# Minibinder against an SCP2 domain-containing protein

The target was an SCP2 domain-containing protein from Actinomycetes.

Target sequence: MADTDPIAALGSADPKKLGRDEFVALLEQASELAASGAEVDLSSLEPQQFARLISRASDEQLKAVTARPELAERIFDELFRRMGEHYRPDRAKNTEAVVRWRINLNGSLKDGDSGDDSGVLRYECVLSEGTCTVHKSQEREPRVTVMIGPVEMLKLASNNASAPMLFMTGKLKVAGDVGFAAGLTKLFQIPQA

Starting binder sequence: SLIEAYEREIDRLDRLNESLWRQLGASKGGDPEIRPSEAMQSEPAIKQIEANYQAIDALKAAQ

All structures and binding effects were predicted in silico, not measured.

Candidate 1. W21A+E33H+P36L changed both binder helices. W21, in the first, lay against target A163, P164, F167, V178, A181 and A182, while E33 and P36, in the second, only grazed the target around T169. Predicted affinity fell sharply relative to the parent sequence, here the starting binder. No reliable pose emerged, probably because alanine could not fill the hydrophobic patch that tryptophan had covered.

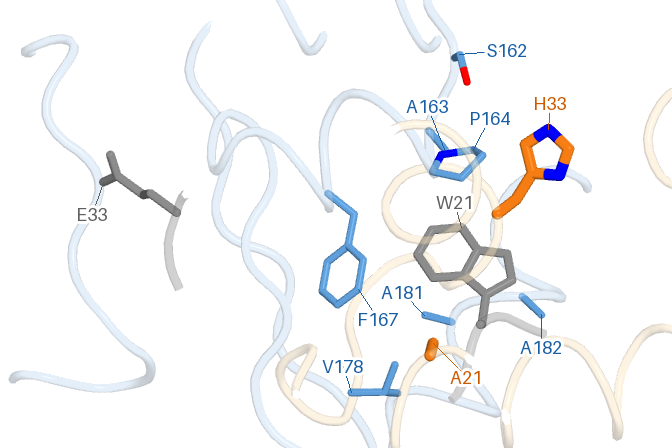
W21A+E33H overlaid on the parent pose near target P164, F167 and V178, with old side chains gray, new ones orange and target residues blue. Only one of the repeated predictions is pictured each time, with dashes for its possible hydrogen bonds; a bond that most other predictions lack is treated as absent in the text.

Candidate 2. E18D+L24R+S27A+K28Y altered the first helix and following loop. E18 touched target G179, L24 contacted target P164, F167 and M168, and S27 brushed M168. K28 rested on the last two and hydrogen-bonded to the F167 backbone. The computed verdict was strongly detrimental. The binder could not be placed reliably, and a charged arginine among nonpolar groups was one plausible cause.

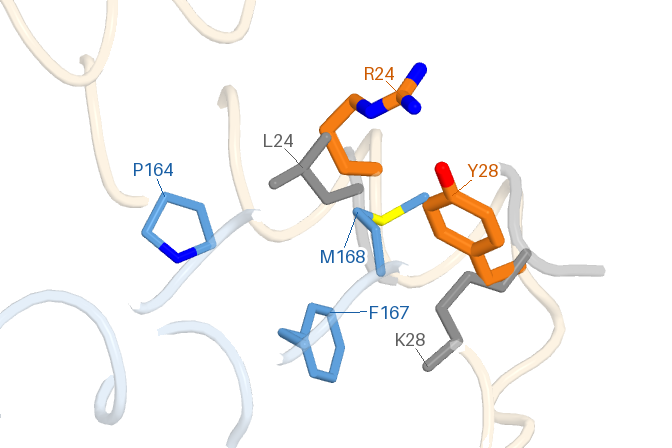
L24R+K28Y overlaid on the parent pose beside target P164, F167 and M168.

Candidate 3. In E7D+N17T+I46W, E7 had leaned on target R91, N17 had skimmed target A182, and I46, in the second helix, had sat against target P164 and M165. The combination was a major setback for predicted binding. The pose was uncertain; tryptophan may have been too bulky for the isoleucine's place.

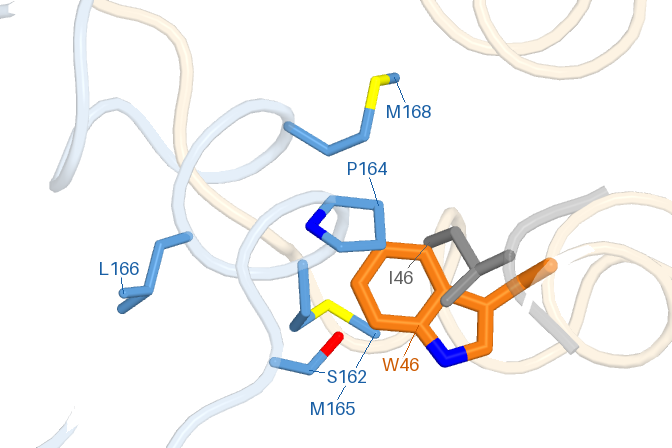
I46W overlaid on the parent pose beside target P164 and M165.

Candidate 4. L24F+P32G+E33K+I49Y replaced L24 and I49, which both touched target P164, plus two marginal contacts near target G170. It severely impaired modelled binding. No dependable complex formed. Two aromatic rings might have crowded the proline, and glycine might have loosened the start of the second helix.

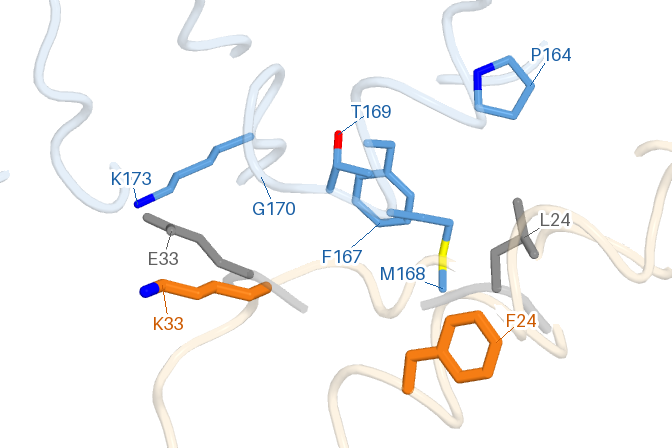
L24F+E33K overlaid on the parent pose near target P164, F167, M168 and G170.

Candidate 5. E18Y+K28V+E50Q changed E18, beside target G179, and two hydrogen-bonding residues: K28, paired with the target F167 backbone, and E50, with target S162. The predicted effect on binding was a large reduction. The placement was unresolved, leaving the cause unclear, although valine's side chain cannot hydrogen-bond.

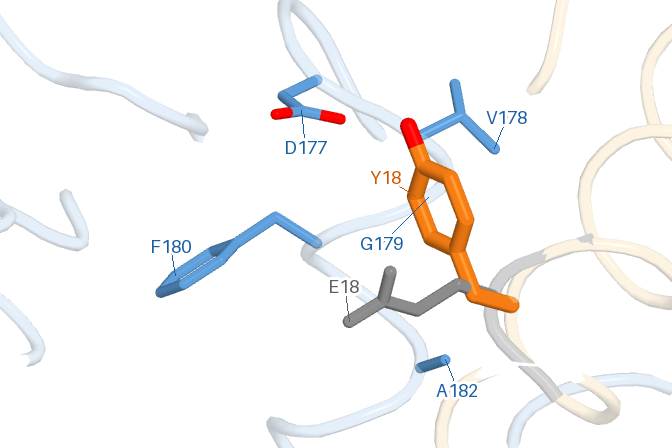
E18Y overlaid on the parent pose near target V178, G179 and A182.

Candidate 6. E7Q+I34K+A39H+Y53E involved E7, against target R91; I34, which met target M168 through packing and a backbone hydrogen bond; and A39, only loosely near M168. Y53 lay on target T185 and hydrogen-bonded to the target A182 backbone. Predicted affinity decreased. E53 merely brushed T185 and the other three held no lasting contact, suggesting that charged side chains were poor substitutes for the isoleucine and aromatic ring.

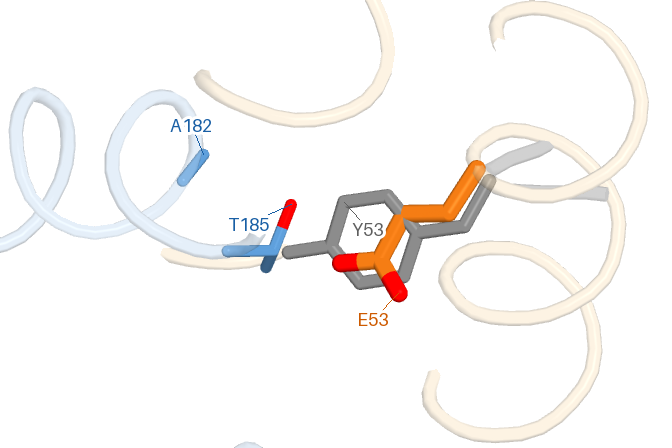
Y53E beside target A182 and T185.

Candidate 7. R22Q+K28P+E33P+I34F changed R22, against target G179, and three residues around the binder's turn that touched or approached target F167 and M168. The variant was predicted to be highly detrimental. It had no trustworthy pose, perhaps because two new prolines distorted the turn.

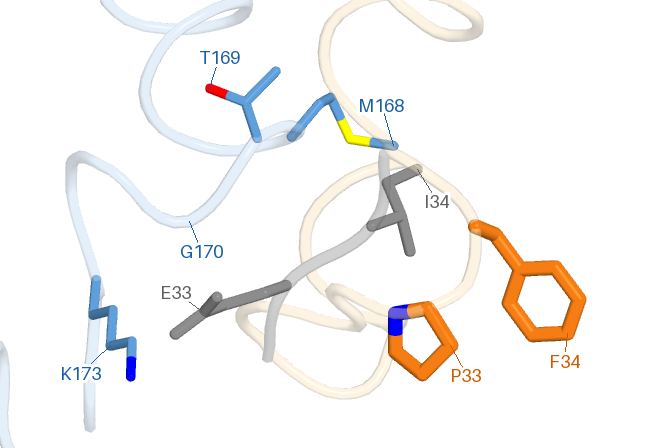
E33P+I34F overlaid on the parent pose near target M168, T169 and G170.

Candidate 8. M40L+I56M+K60R lay in the second helix. M40 grazed target M165, I56 had no regular partner, and K60 formed a salt bridge with target D90 while resting on target R91. It was a large setback for computed binding. R60 still touched R91 but lost the bridge and sat near the positive charges of target R88 and R91. L40 and M56 made no stable contact. Repulsion probably outweighed new packing of binder P32 on target K173 and binder A39 on target M168.

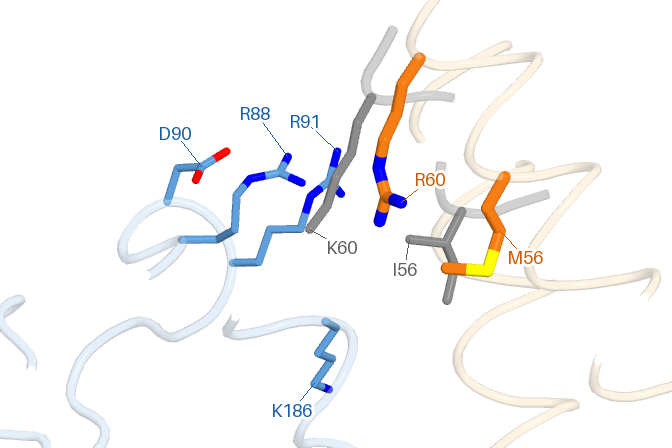
I56M+K60R near target R88, D90 and R91.

Candidate 9. In E9D+D11A+G25Q+K28E, E9 had no lasting contact, D11 and G25 skimmed target R91 and F167 respectively, and K28 gripped target F167 and M168. The set impaired predicted binding. Q25 reached target F167 and V178, binder G30 gained a backbone hydrogen bond to F167, and binder S42 met M168. However, E28 disengaged and binder R22 left target G179, losses that may have outweighed the gains.

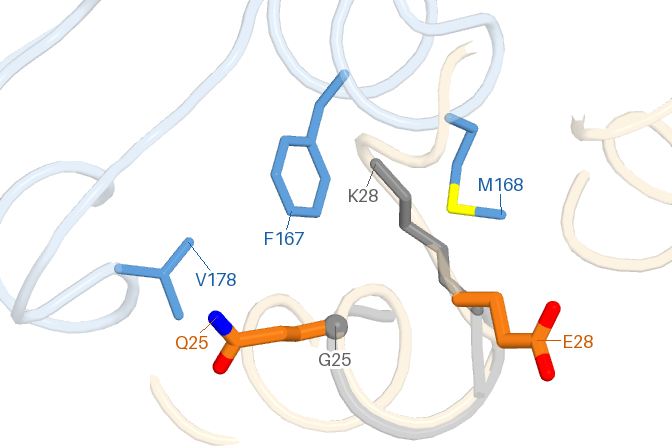
G25Q+K28E beside target F167, M168 and V178.

Candidate 10. E7K+I10K+D11E+R22L changed three first-helix residues on or near target R91, along with R22, against target G179. The modelled effect was a reduction in binding. L22 kept its contact, but the other three had none that persisted. The two lysines were plausibly repelled by R91.

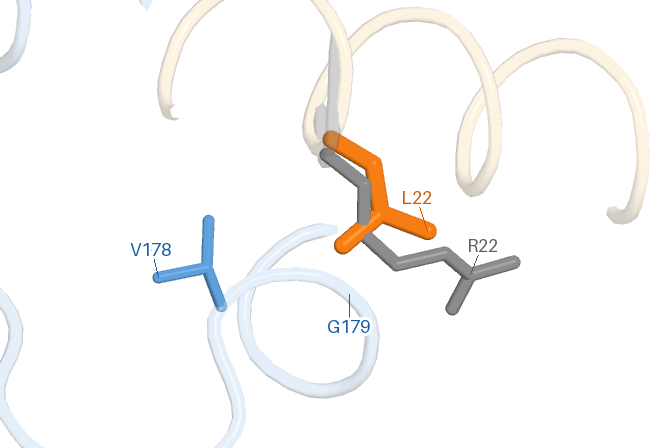
R22L beside target V178 and G179.

Candidate 11. E7L+P32F+P36S replaced E7, against target R91, and two prolines that lightly touched the target around F167 and T169. Predicted affinity dropped steeply. No credible pose was found, and such sparse original contacts did not explain why.

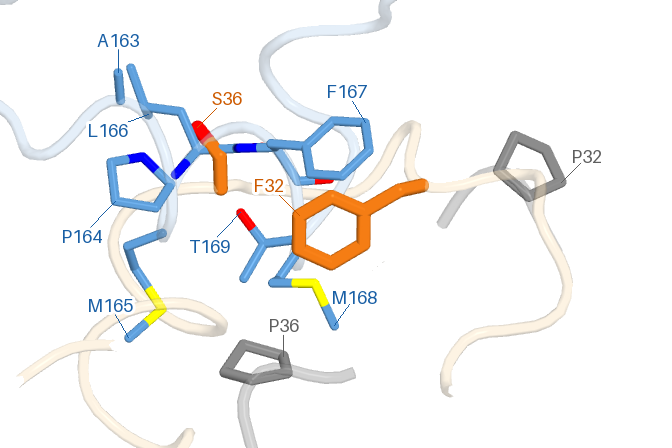
P32F+P36S overlaid on the parent pose near target F167, M168 and T169.

Candidate 12. R8E+W21M+K28P+Y53W changed R8, which had no regular partner, together with W21 on the target's hydrophobic patch, K28 at target F167 and Y53 at target T185. The computed verdict was severely detrimental. The pose was unreliable. Methionine is hydrophobic, but may have lacked the broad, flat face needed at position 21.

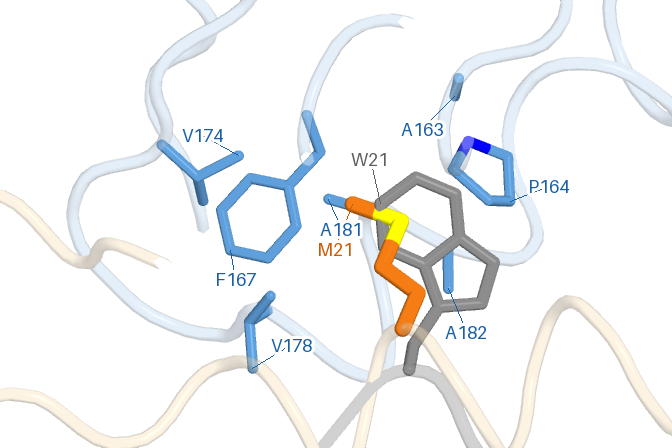
W21M near target P164, F167, V178 and A182.

Candidate 13. W21F+K28E+E33R+Y53W revisited the same three contact residues and added E33, at the fringe near target T169. It was a major setback for predicted binding. The model settled on no placement. Phenylalanine's smaller ring might have underfilled the patch, though K28E and Y53W were also suspects.

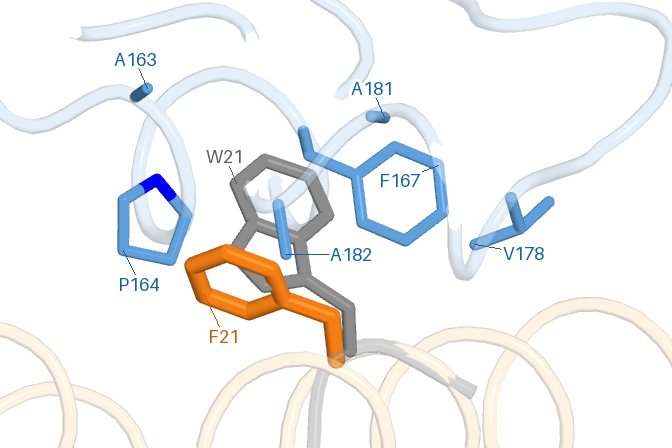
W21F overlaid on the parent pose near target P164, F167, V178 and A182.

Candidate 14. D14E+G25Q+E33R+P36M replaced four residues with only glancing contacts: D14 at target R91, G25 at target F167, and E33 and P36 around target T169. It improved predicted binding and became the parent sequence. Q25 lay against target F167 and V178, and M36 against T169. Binder R35 also reached T169, while binder A39 and S42 took up packing on target M168 as I34 lost it. R33 had no lasting partner, and E14 sat near the like-charged target D90. Wider coverage of the patch was the likely benefit, though no change was tested alone.

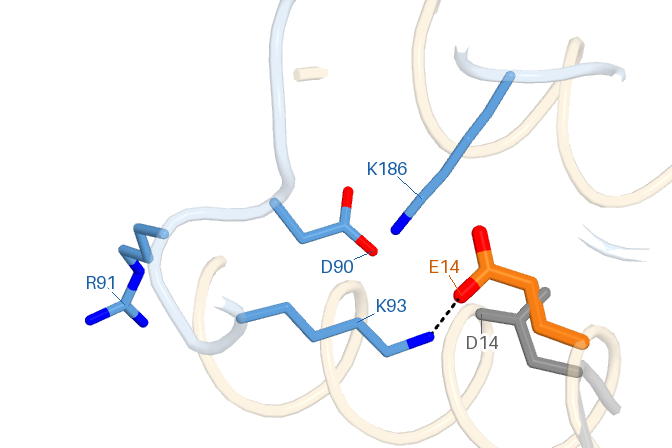
D14E near target D90, R91 and K186.

Candidate 15. E18Q+I46E+A55V changed E18, against target G179; I46, now touching target P164, M165 and M168; and A55, which had no regular contact. The predicted effect against the new parent sequence was a large reduction in binding. No dependable pose remained, most plausibly because glutamate put a charge against three nonpolar residues.

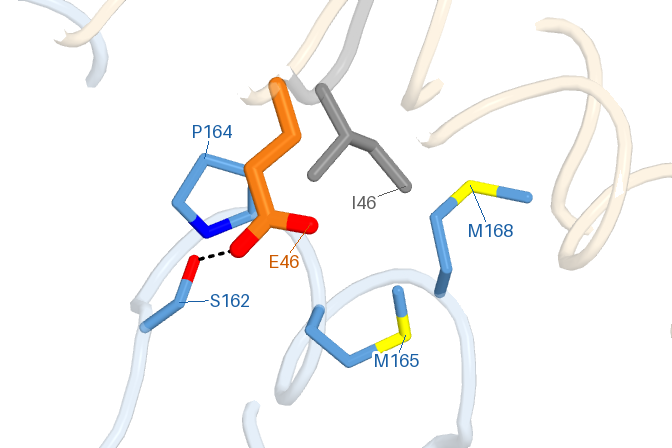
I46E beside target P164, M165 and M168.

Candidate 16. W21Y+R22I+E50D+Y53F altered W21 on the hydrophobic patch, R22, now salt-bridged to target D177, and E50 and Y53, hydrogen-bonded to target S162 and the A182 backbone. Predicted affinity fell greatly. The complex was poorly defined. A smaller ring at 21 and the loss of polar partners could each have contributed.

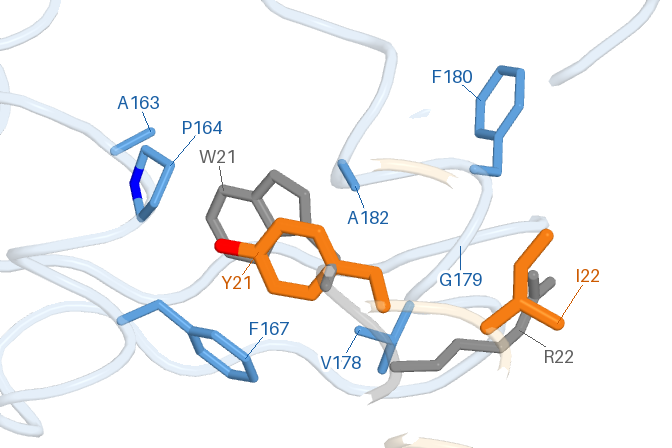
W21Y+R22I near target P164, F167, V178 and G179.

Candidate 17. In D11A+E18Q+E38L, D11 had no stable contact, E18 touched target G179, and E38 grazed target M168. The computed verdict was strongly beneficial, and the changes were kept. Q18 stayed on G179, while A11 and L38 had no regular partners, but the pose shifted. Binder N17 and Q25 gained hydrogen bonds to the backbones of target A182 and V174, and W21 regained target A181. The R22 salt bridge, L24's contact with target P164 and K28's packing on target F167 were lost. Shedding three negative charges may have allowed a better seating. E18Q's presence here also pointed toward I46E as the problem in candidate 15.

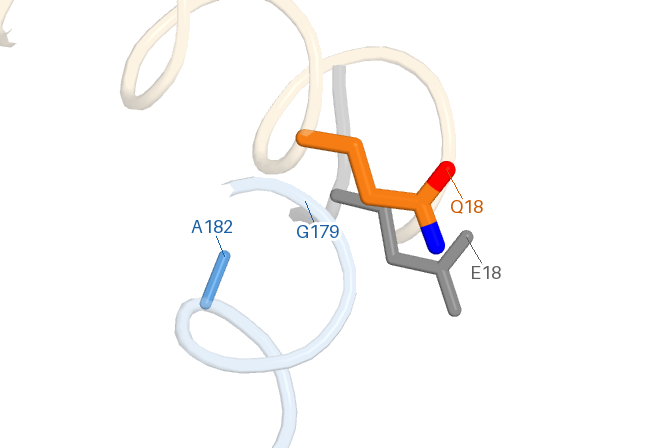
E18Q beside target G179 and A182.

The best design was candidate 17, carrying D11A+D14E+E18Q+G25Q+E33R+P36M+E38L. Its interface was modelled with confidence, and it was predicted to bind far better than the start.

Final binder sequence: SLIEAYEREIARLERLNQSLWRQLQASKGGDPRIRMSLAMQSEPAIKQIEANYQAIDALKAAQ

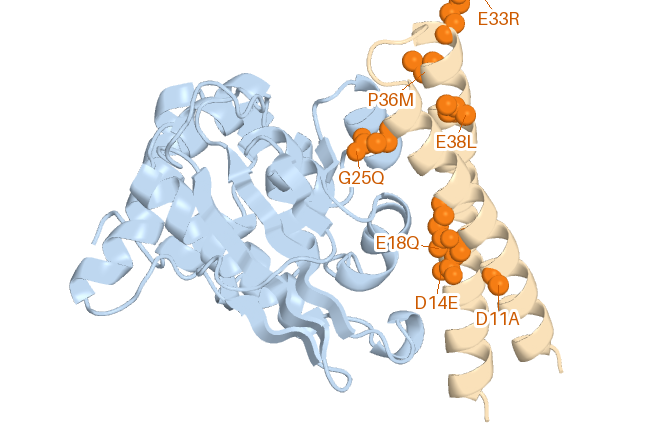
The whole final complex, with the target pale blue, the binder pale orange and side chains differing from the start as orange spheres.

The predictions favored broad nonpolar coverage of target P164, M165, F167, M168 and V178. Binder W21 was the centerpiece, and every candidate replacing it fared far worse, although always alongside other changes. Aliphatic or small side chains at L24, M36, A39 and I46 surrounded it, and glutamine at 25 combined packing with a backbone hydrogen bond.

Around that patch, the favored design used polar side chains: binder N17 and R35 bonded to the backbones of target A182 and M168, and binder E43 to target S162. Acidic residues suited the target's basic edge, with binder E14 pairing with K186, E50 with R91, and D57 with R88 and R91, despite nearby D90. Binder Y53 lay against target R91 and K186.

The predictions disfavored combinations that shrank W21, put charge or aromatic bulk at binder positions 24 or 46, added prolines around the turn, or brought more positive charge toward target R88 and R91. The gains came from changing lightly engaged positions while keeping the hydrophobic core of the interface.